The target was a helix-turn-helix transcriptional regulator from Enterobacteriaceae.

Target sequence: MNNKKETCYIKAHIERHDITVHVWISASLTEAECSVLELLLKGYNITQISKSRFRSIKTVSFQKYKIYKKLGIHNDITFWVDISLSPYVRIKFSGKDSTFKKCILPCPNYISMQ

Starting minibinder sequence: PSLEELLRQIREIKRYIRYKKRVLKRAKKIIAANPKGSEDWRIAMFLKDHSKDQIRKLRKLLAKVEKEAEEMEAAMNN

All structures and binding effects described here are model predictions, and experiments might show otherwise.

## Mutant 1: D40F

Placed in the starting design, the first incumbent, D40F appeared unfavorable to predicted binding. D40, on binder helix 2, had formed a salt bridge with target K96. Phenylalanine offers no charge to pair with lysine, and the mutant could not be placed reliably on the target. D40 was retained.

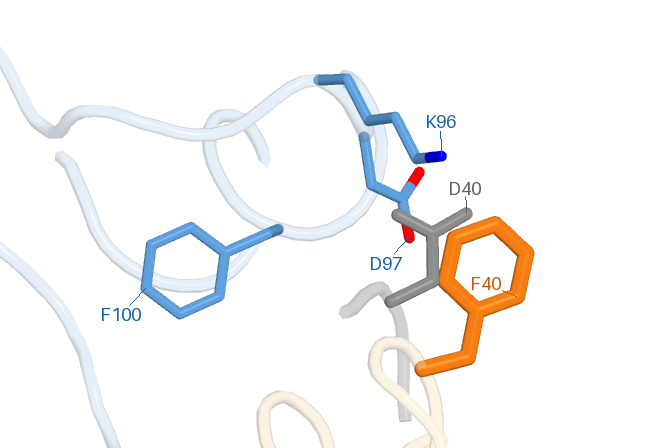
D40F, with the old side chain in gray, the new one in orange, and target K96, D97 and F100 in blue. Here and below, any dashes link polar atoms that lie close in one sampled model; the text follows the consensus of the predictions, so the two can differ.

## Mutant 2: R8T

Relative to the incumbent, R8T made the predicted interaction neither stronger nor weaker. Neither arginine nor threonine at this helix 1 position touched the target consistently, which probably explained the indifference. The substitution was not adopted.

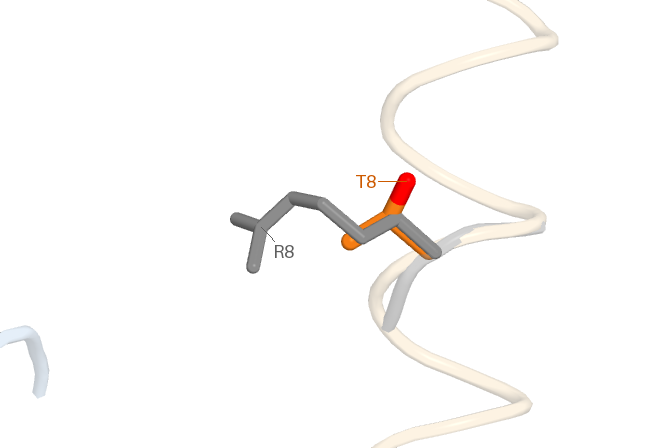
R8T, with the old binder laid onto the new pose and no target residue near enough to draw.

## Mutant 3: D40I

For this binder, D40I was predicted to hinder binding severely. The salt bridge to target K96 was again removed, and no dependable binding mode emerged. With both an aromatic and a branched hydrophobic replacement disfavored, the carboxylate seemed to matter.

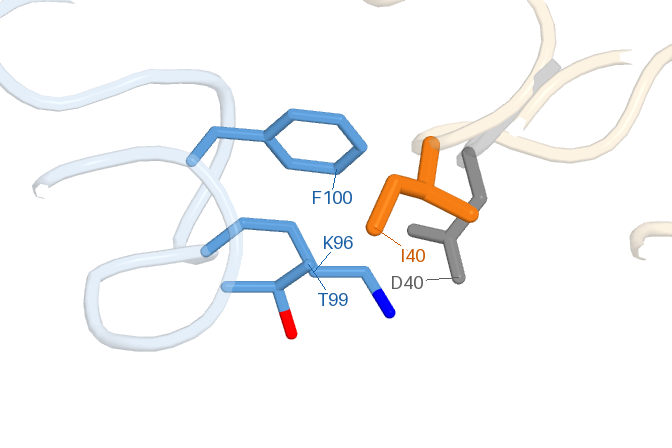
D40I laid onto the earlier design's pose, beside target K96, T99 and F100.

## Mutant 4: A44K

In the A44K mutant, the binder's modelled hold on the target was much weaker. A44, on helix 2, had only grazed target F100. A long, charged lysine may have been hard to accommodate beside that ring, although the mutant's placement was too uncertain to tell. Alanine stayed.

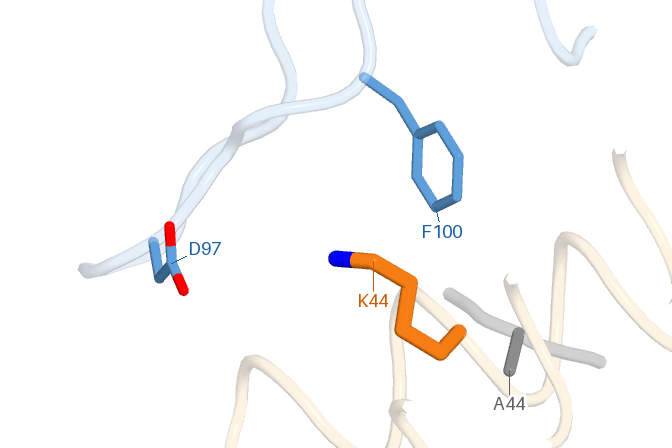
A44K near target D97 and F100.

## Mutant 5: R8H

Introduced into the incumbent, R8H seemed inconsequential for predicted binding. Histidine, like arginine, made no lasting target contact. The pose shifted, bringing binder Y16 against target T78 and separating binder Q54 from target V81, with no evident net benefit. The incumbent was unchanged.

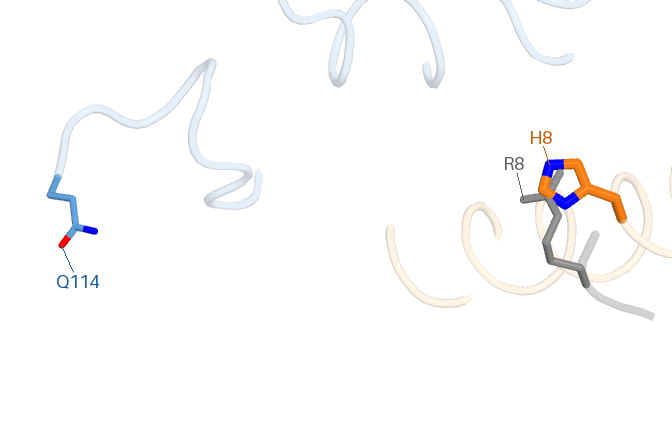
R8H with target Q114.

## Mutant 6: R26I

Compared with the incumbent, R26I left the computed interaction about as strong as before. R26, on helix 1, had rested against target C103, whereas isoleucine found no steady partner. The binder also moved, losing the packing of its Y16, H50 and Q54 against target L85, W80 and V81, respectively. The contacts did not explain why these losses cost so little. R26 was kept.

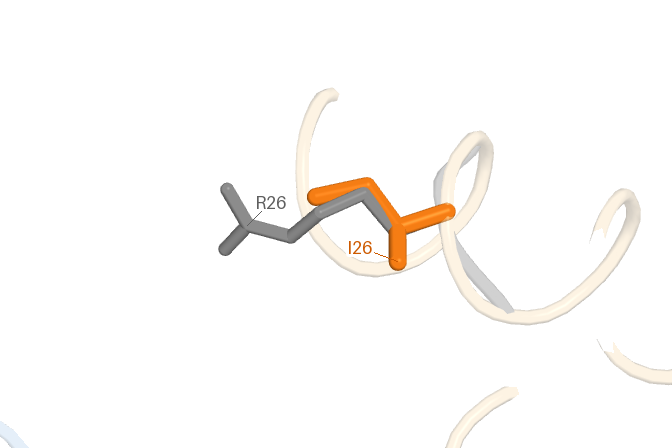
R26I, with the old binder superimposed on the new pose and no target residue within drawing range.

## Mutant 7: E39S

E39S was predicted to help binding. On helix 2, E39 had lain against target S94 and K96, while the shorter serine only brushed target D97. In a shifted pose, binder Y16, Y19 and I43 gained packing against target T78, P106 and I19, respectively, and binder Q54 lost contact with target V81. The benefit may have come from this reseating, or from removing a negative charge near target D97. The mutant became the incumbent.

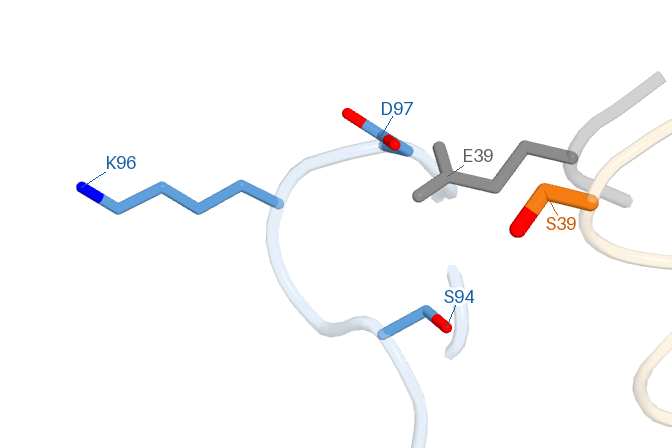
E39S beside target S94, K96 and D97.

## Mutant 8: Y16E

With Y16E, the binder's predicted hold was far weaker. Y16, on helix 1, had packed against target T78, V81 and L85 and hydrogen-bonded to target D82. Glutamate removed the ring and would have put a negative charge beside that aspartate, both plausible reasons why no convincing complex emerged. Y16 was retained.

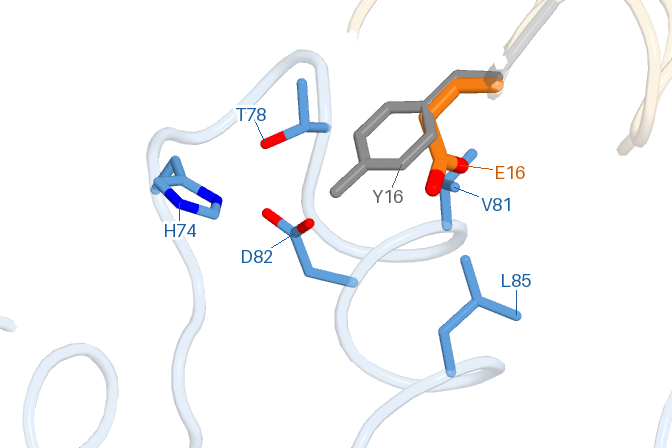
Y16E laid onto the earlier design's pose, among target H74, T78, V81, D82 and L85.

## Mutant 9: E12L

Added to the incumbent, E12L appeared favorable to modelled binding. E12, one helical turn from binder Y16, had made no persistent target contact, but leucine packed against target H74. A nonpolar side chain lying on the histidine ring probably extended the helix 1 interface. E12L was carried forward with E39S.

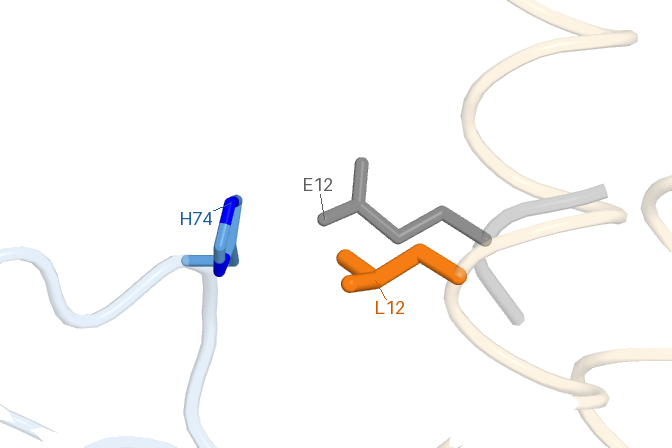
E12L next to target H74.

## Mutant 10: Y19I+A44F

Relative to the incumbent, Y19I+A44F made the predicted interaction much weaker. On helix 1, Y19 had covered target V81 and L85, whereas isoleucine scarcely reached the latter. On helix 2, the new F44 met target I104. Binder D40 also gained a salt bridge with target K101, and binder I43 a contact with target S94. Lost tyrosine packing or added bulk at position 44 could have outweighed these gains, but neither substitution was tested alone. Both were discarded.

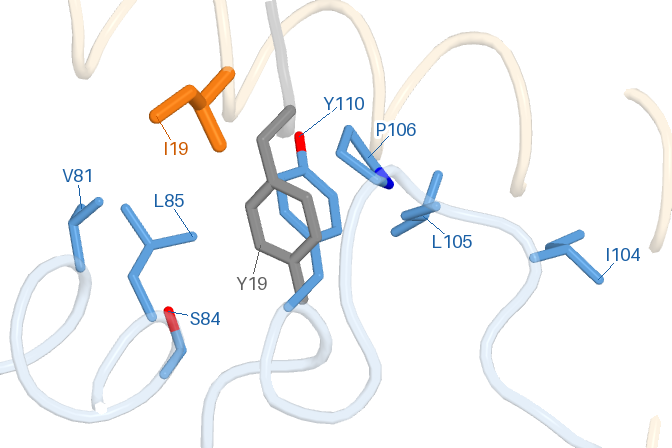
Y19I with nearby target residues, including V81, S84, L85 and P106.

## Mutant 11: L61I

For this binder, L61I hindered computed binding. Both side chains at this helix 2 position packed against target I77, but the pose shifted and binder L47 lost contact with target F93. Isoleucine branches closer to the backbone than leucine, which may have altered how the helix sat on the target. L61 stayed.

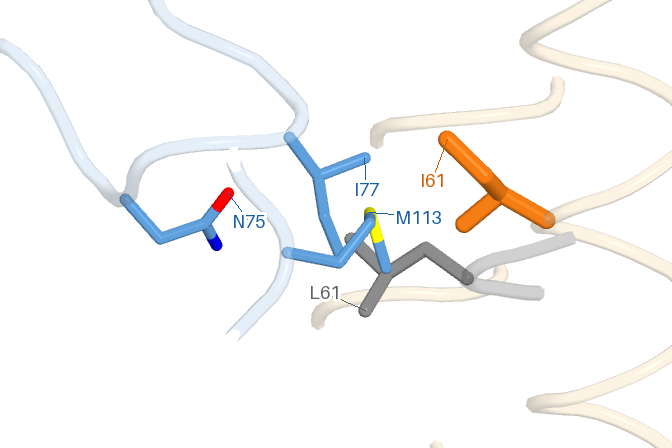
L61I near target N75, I77 and M113.

## Mutant 12: K20G

In the K20G mutant, the modelled hold on the target was weaker. K20, on helix 1, had leaned on target V81, and glycine did not maintain that contact. Elsewhere, binder R26 and I43 gained packing against target I104 and S94, respectively, and binder S39 hydrogen-bonded to target D97. These additions did not compensate, possibly because glycine lacks a side chain and tends to destabilize helices. The substitution was dropped.

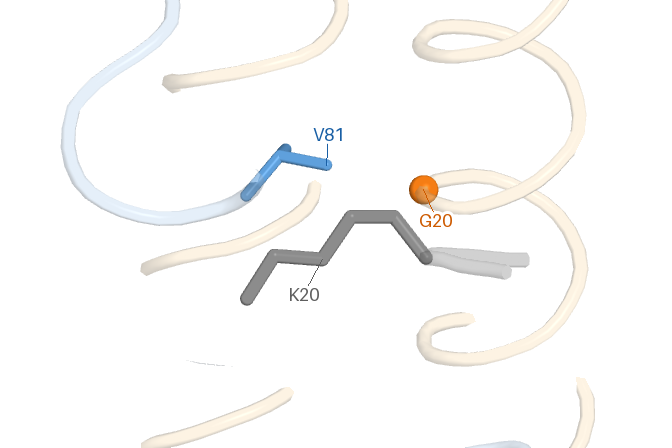
K20G beside target V81.

## Mutant 13: F46H+D49P

Placed in the incumbent, F46H+D49P seemed highly unfavorable to predicted binding. On helix 2, F46 had nestled among target I14, H17, I19 and F93. Binder D49 had formed a salt bridge with target R16 and had both packed against and hydrogen-bonded to target H17. The mutant had no well-defined placement. Histidine is more polar than phenylalanine, and proline removes the charge and disrupts helices, so either could have been responsible. Neither was kept.

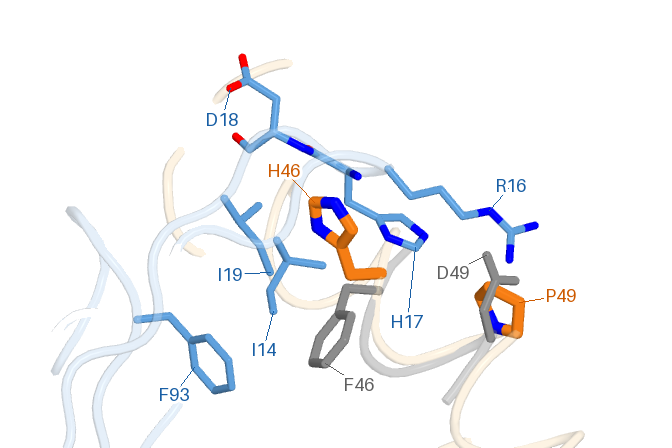
F46H+D49P laid onto the earlier design's pose, with target I14, R16, H17, D18, I19 and F93.

## Mutant 14: L6K+K20S

Compared with the incumbent, L6K+K20S strengthened the predicted interaction. On helix 1, position 6 had no stable target contact before or after, and S20 only skimmed target V81, where lysine had packed. Binder Y19 and R22 gained packing against target S84 and P106, respectively, and binder R26 hydrogen-bonded to the backbone of target I104. Serine may have let the helix settle without the flexibility of glycine, but its effect could not be separated from that of L6K. Both entered the incumbent.

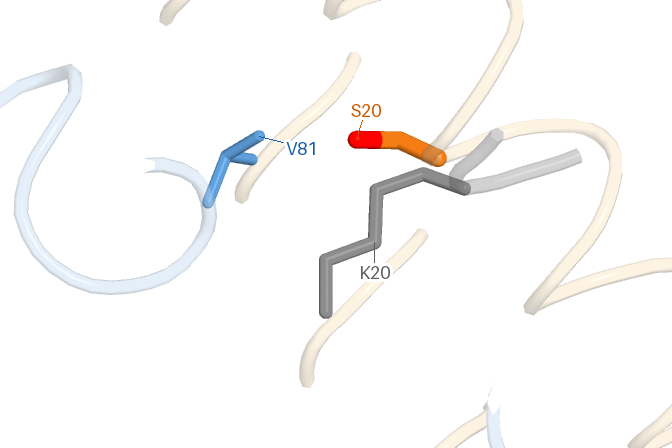
K20S beside target V81.

## Mutant 15: Y19F

Y19F was predicted to hinder binding. Phenylalanine preserved the tyrosine's packing against target V81, S84 and L85, but not P106. Binder V23 and R26 also lost contact with target P106, as did binder I43 with target K101. The hydroxyl therefore seemed to help seat the binder against this target loop, although it made no evident hydrogen bond to the target in the incumbent. Tyrosine was retained.

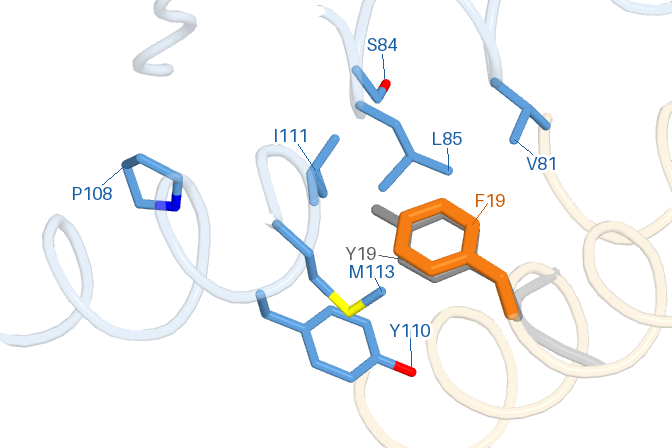
Y19F with surrounding target residues, including V81, S84, L85 and Y110.

## Mutant 16: Q54F

With Q54F, the binder's computed hold was far weaker. Q54, on helix 2, had hydrogen-bonded to the backbone of target I77 and packed against target V81, and phenylalanine kept only the packing. As the pose shifted, binder I43 reached target F100, but binder L12, Y16 and Y19 lost packing against target H74, D82 and S84, respectively. The ring probably both removed a polar anchor and displaced helix 1. Q54 stayed.

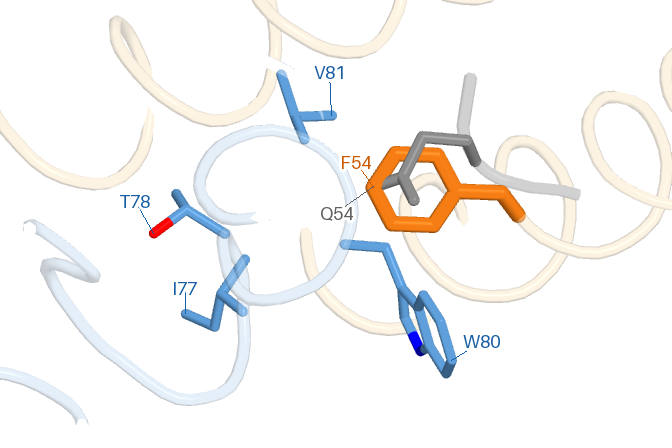
Q54F among target I77, T78, W80 and V81.

## Mutant 17: H50N

Introduced into the incumbent, H50N appeared favorable to predicted binding. Histidine and asparagine at this helix 2 position both packed against target W80, but in the mutant binder F46 reached that tryptophan too. The smaller side chain may have made room for the two aromatic residues to meet. H50N was adopted.

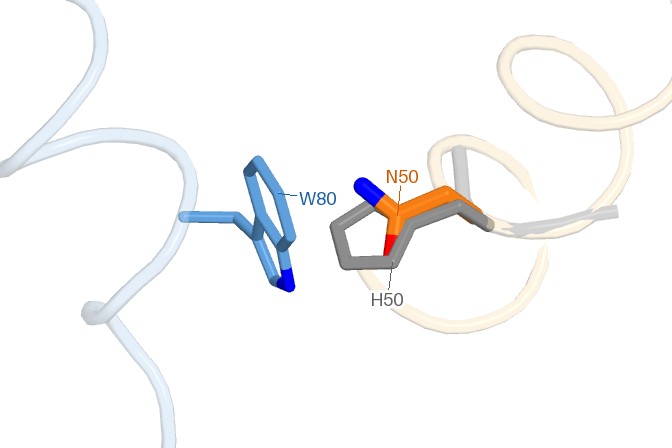
H50N next to target W80.

## Final design and target preferences

The best design overall was mutant 17, which carried L6K+E12L+K20S+E39S+H50N. It was predicted to bind far better than the starting design, through a confidently modelled interface.

Final sequence: PSLEEKLRQIRLIKRYIRYSKRVLKRAKKIIAANPKGSSDWRIAMFLKDNSKDQIRKLRKLLAKVEKEAEEMEAAMNN

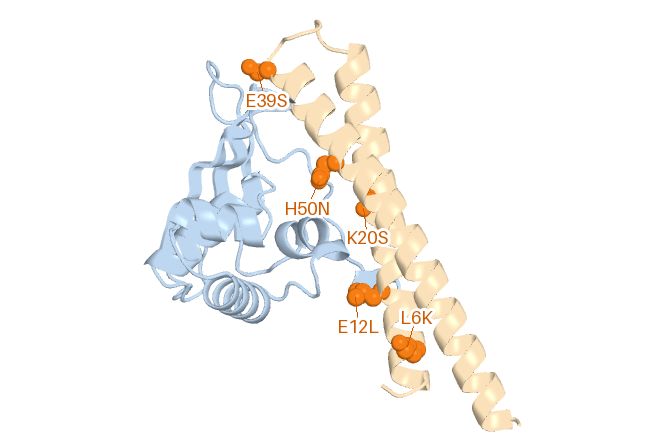
The whole final complex, with the target in pale blue, the binder in pale orange and side chains that differ from the start as orange spheres.

On binder helix 1, the predictions favored nonpolar and aromatic side chains: leucine at 12 against target H74, tyrosine at 16 to cover target T78 and V81 and hydrogen-bond to target D82, and tyrosine at 19 to span target V81, S84, L85 and P106. Binder V23, R26 and I30 continued the interface along the target's I104 to P106 loop.

On helix 2, the favored design set hydrophobic I43, F46 and L47 around target F93, and L58 and L61 against target I77, although of these only L61 was tested alone. Polar partners accompanied this packing. Binder D40 and D49 paired with target K101 and R16, respectively, while binder R42 and Q54 hydrogen-bonded to the target backbone. Small polar side chains were preferred at binder positions 39 and 50, and possibly at 20, where serine was tested only alongside L6K.

The predictions argued against hydrophobic replacements for binder D40 or Q54, glutamate at 16, lysine at 44 and glycine at 20, as well as the pairs Y19I+A44F and F46H+D49P. Even the conservative Y19F and L61I were disfavored, suggesting that this target selects for side-chain shape and well-placed polar groups as well as hydrophobic surface.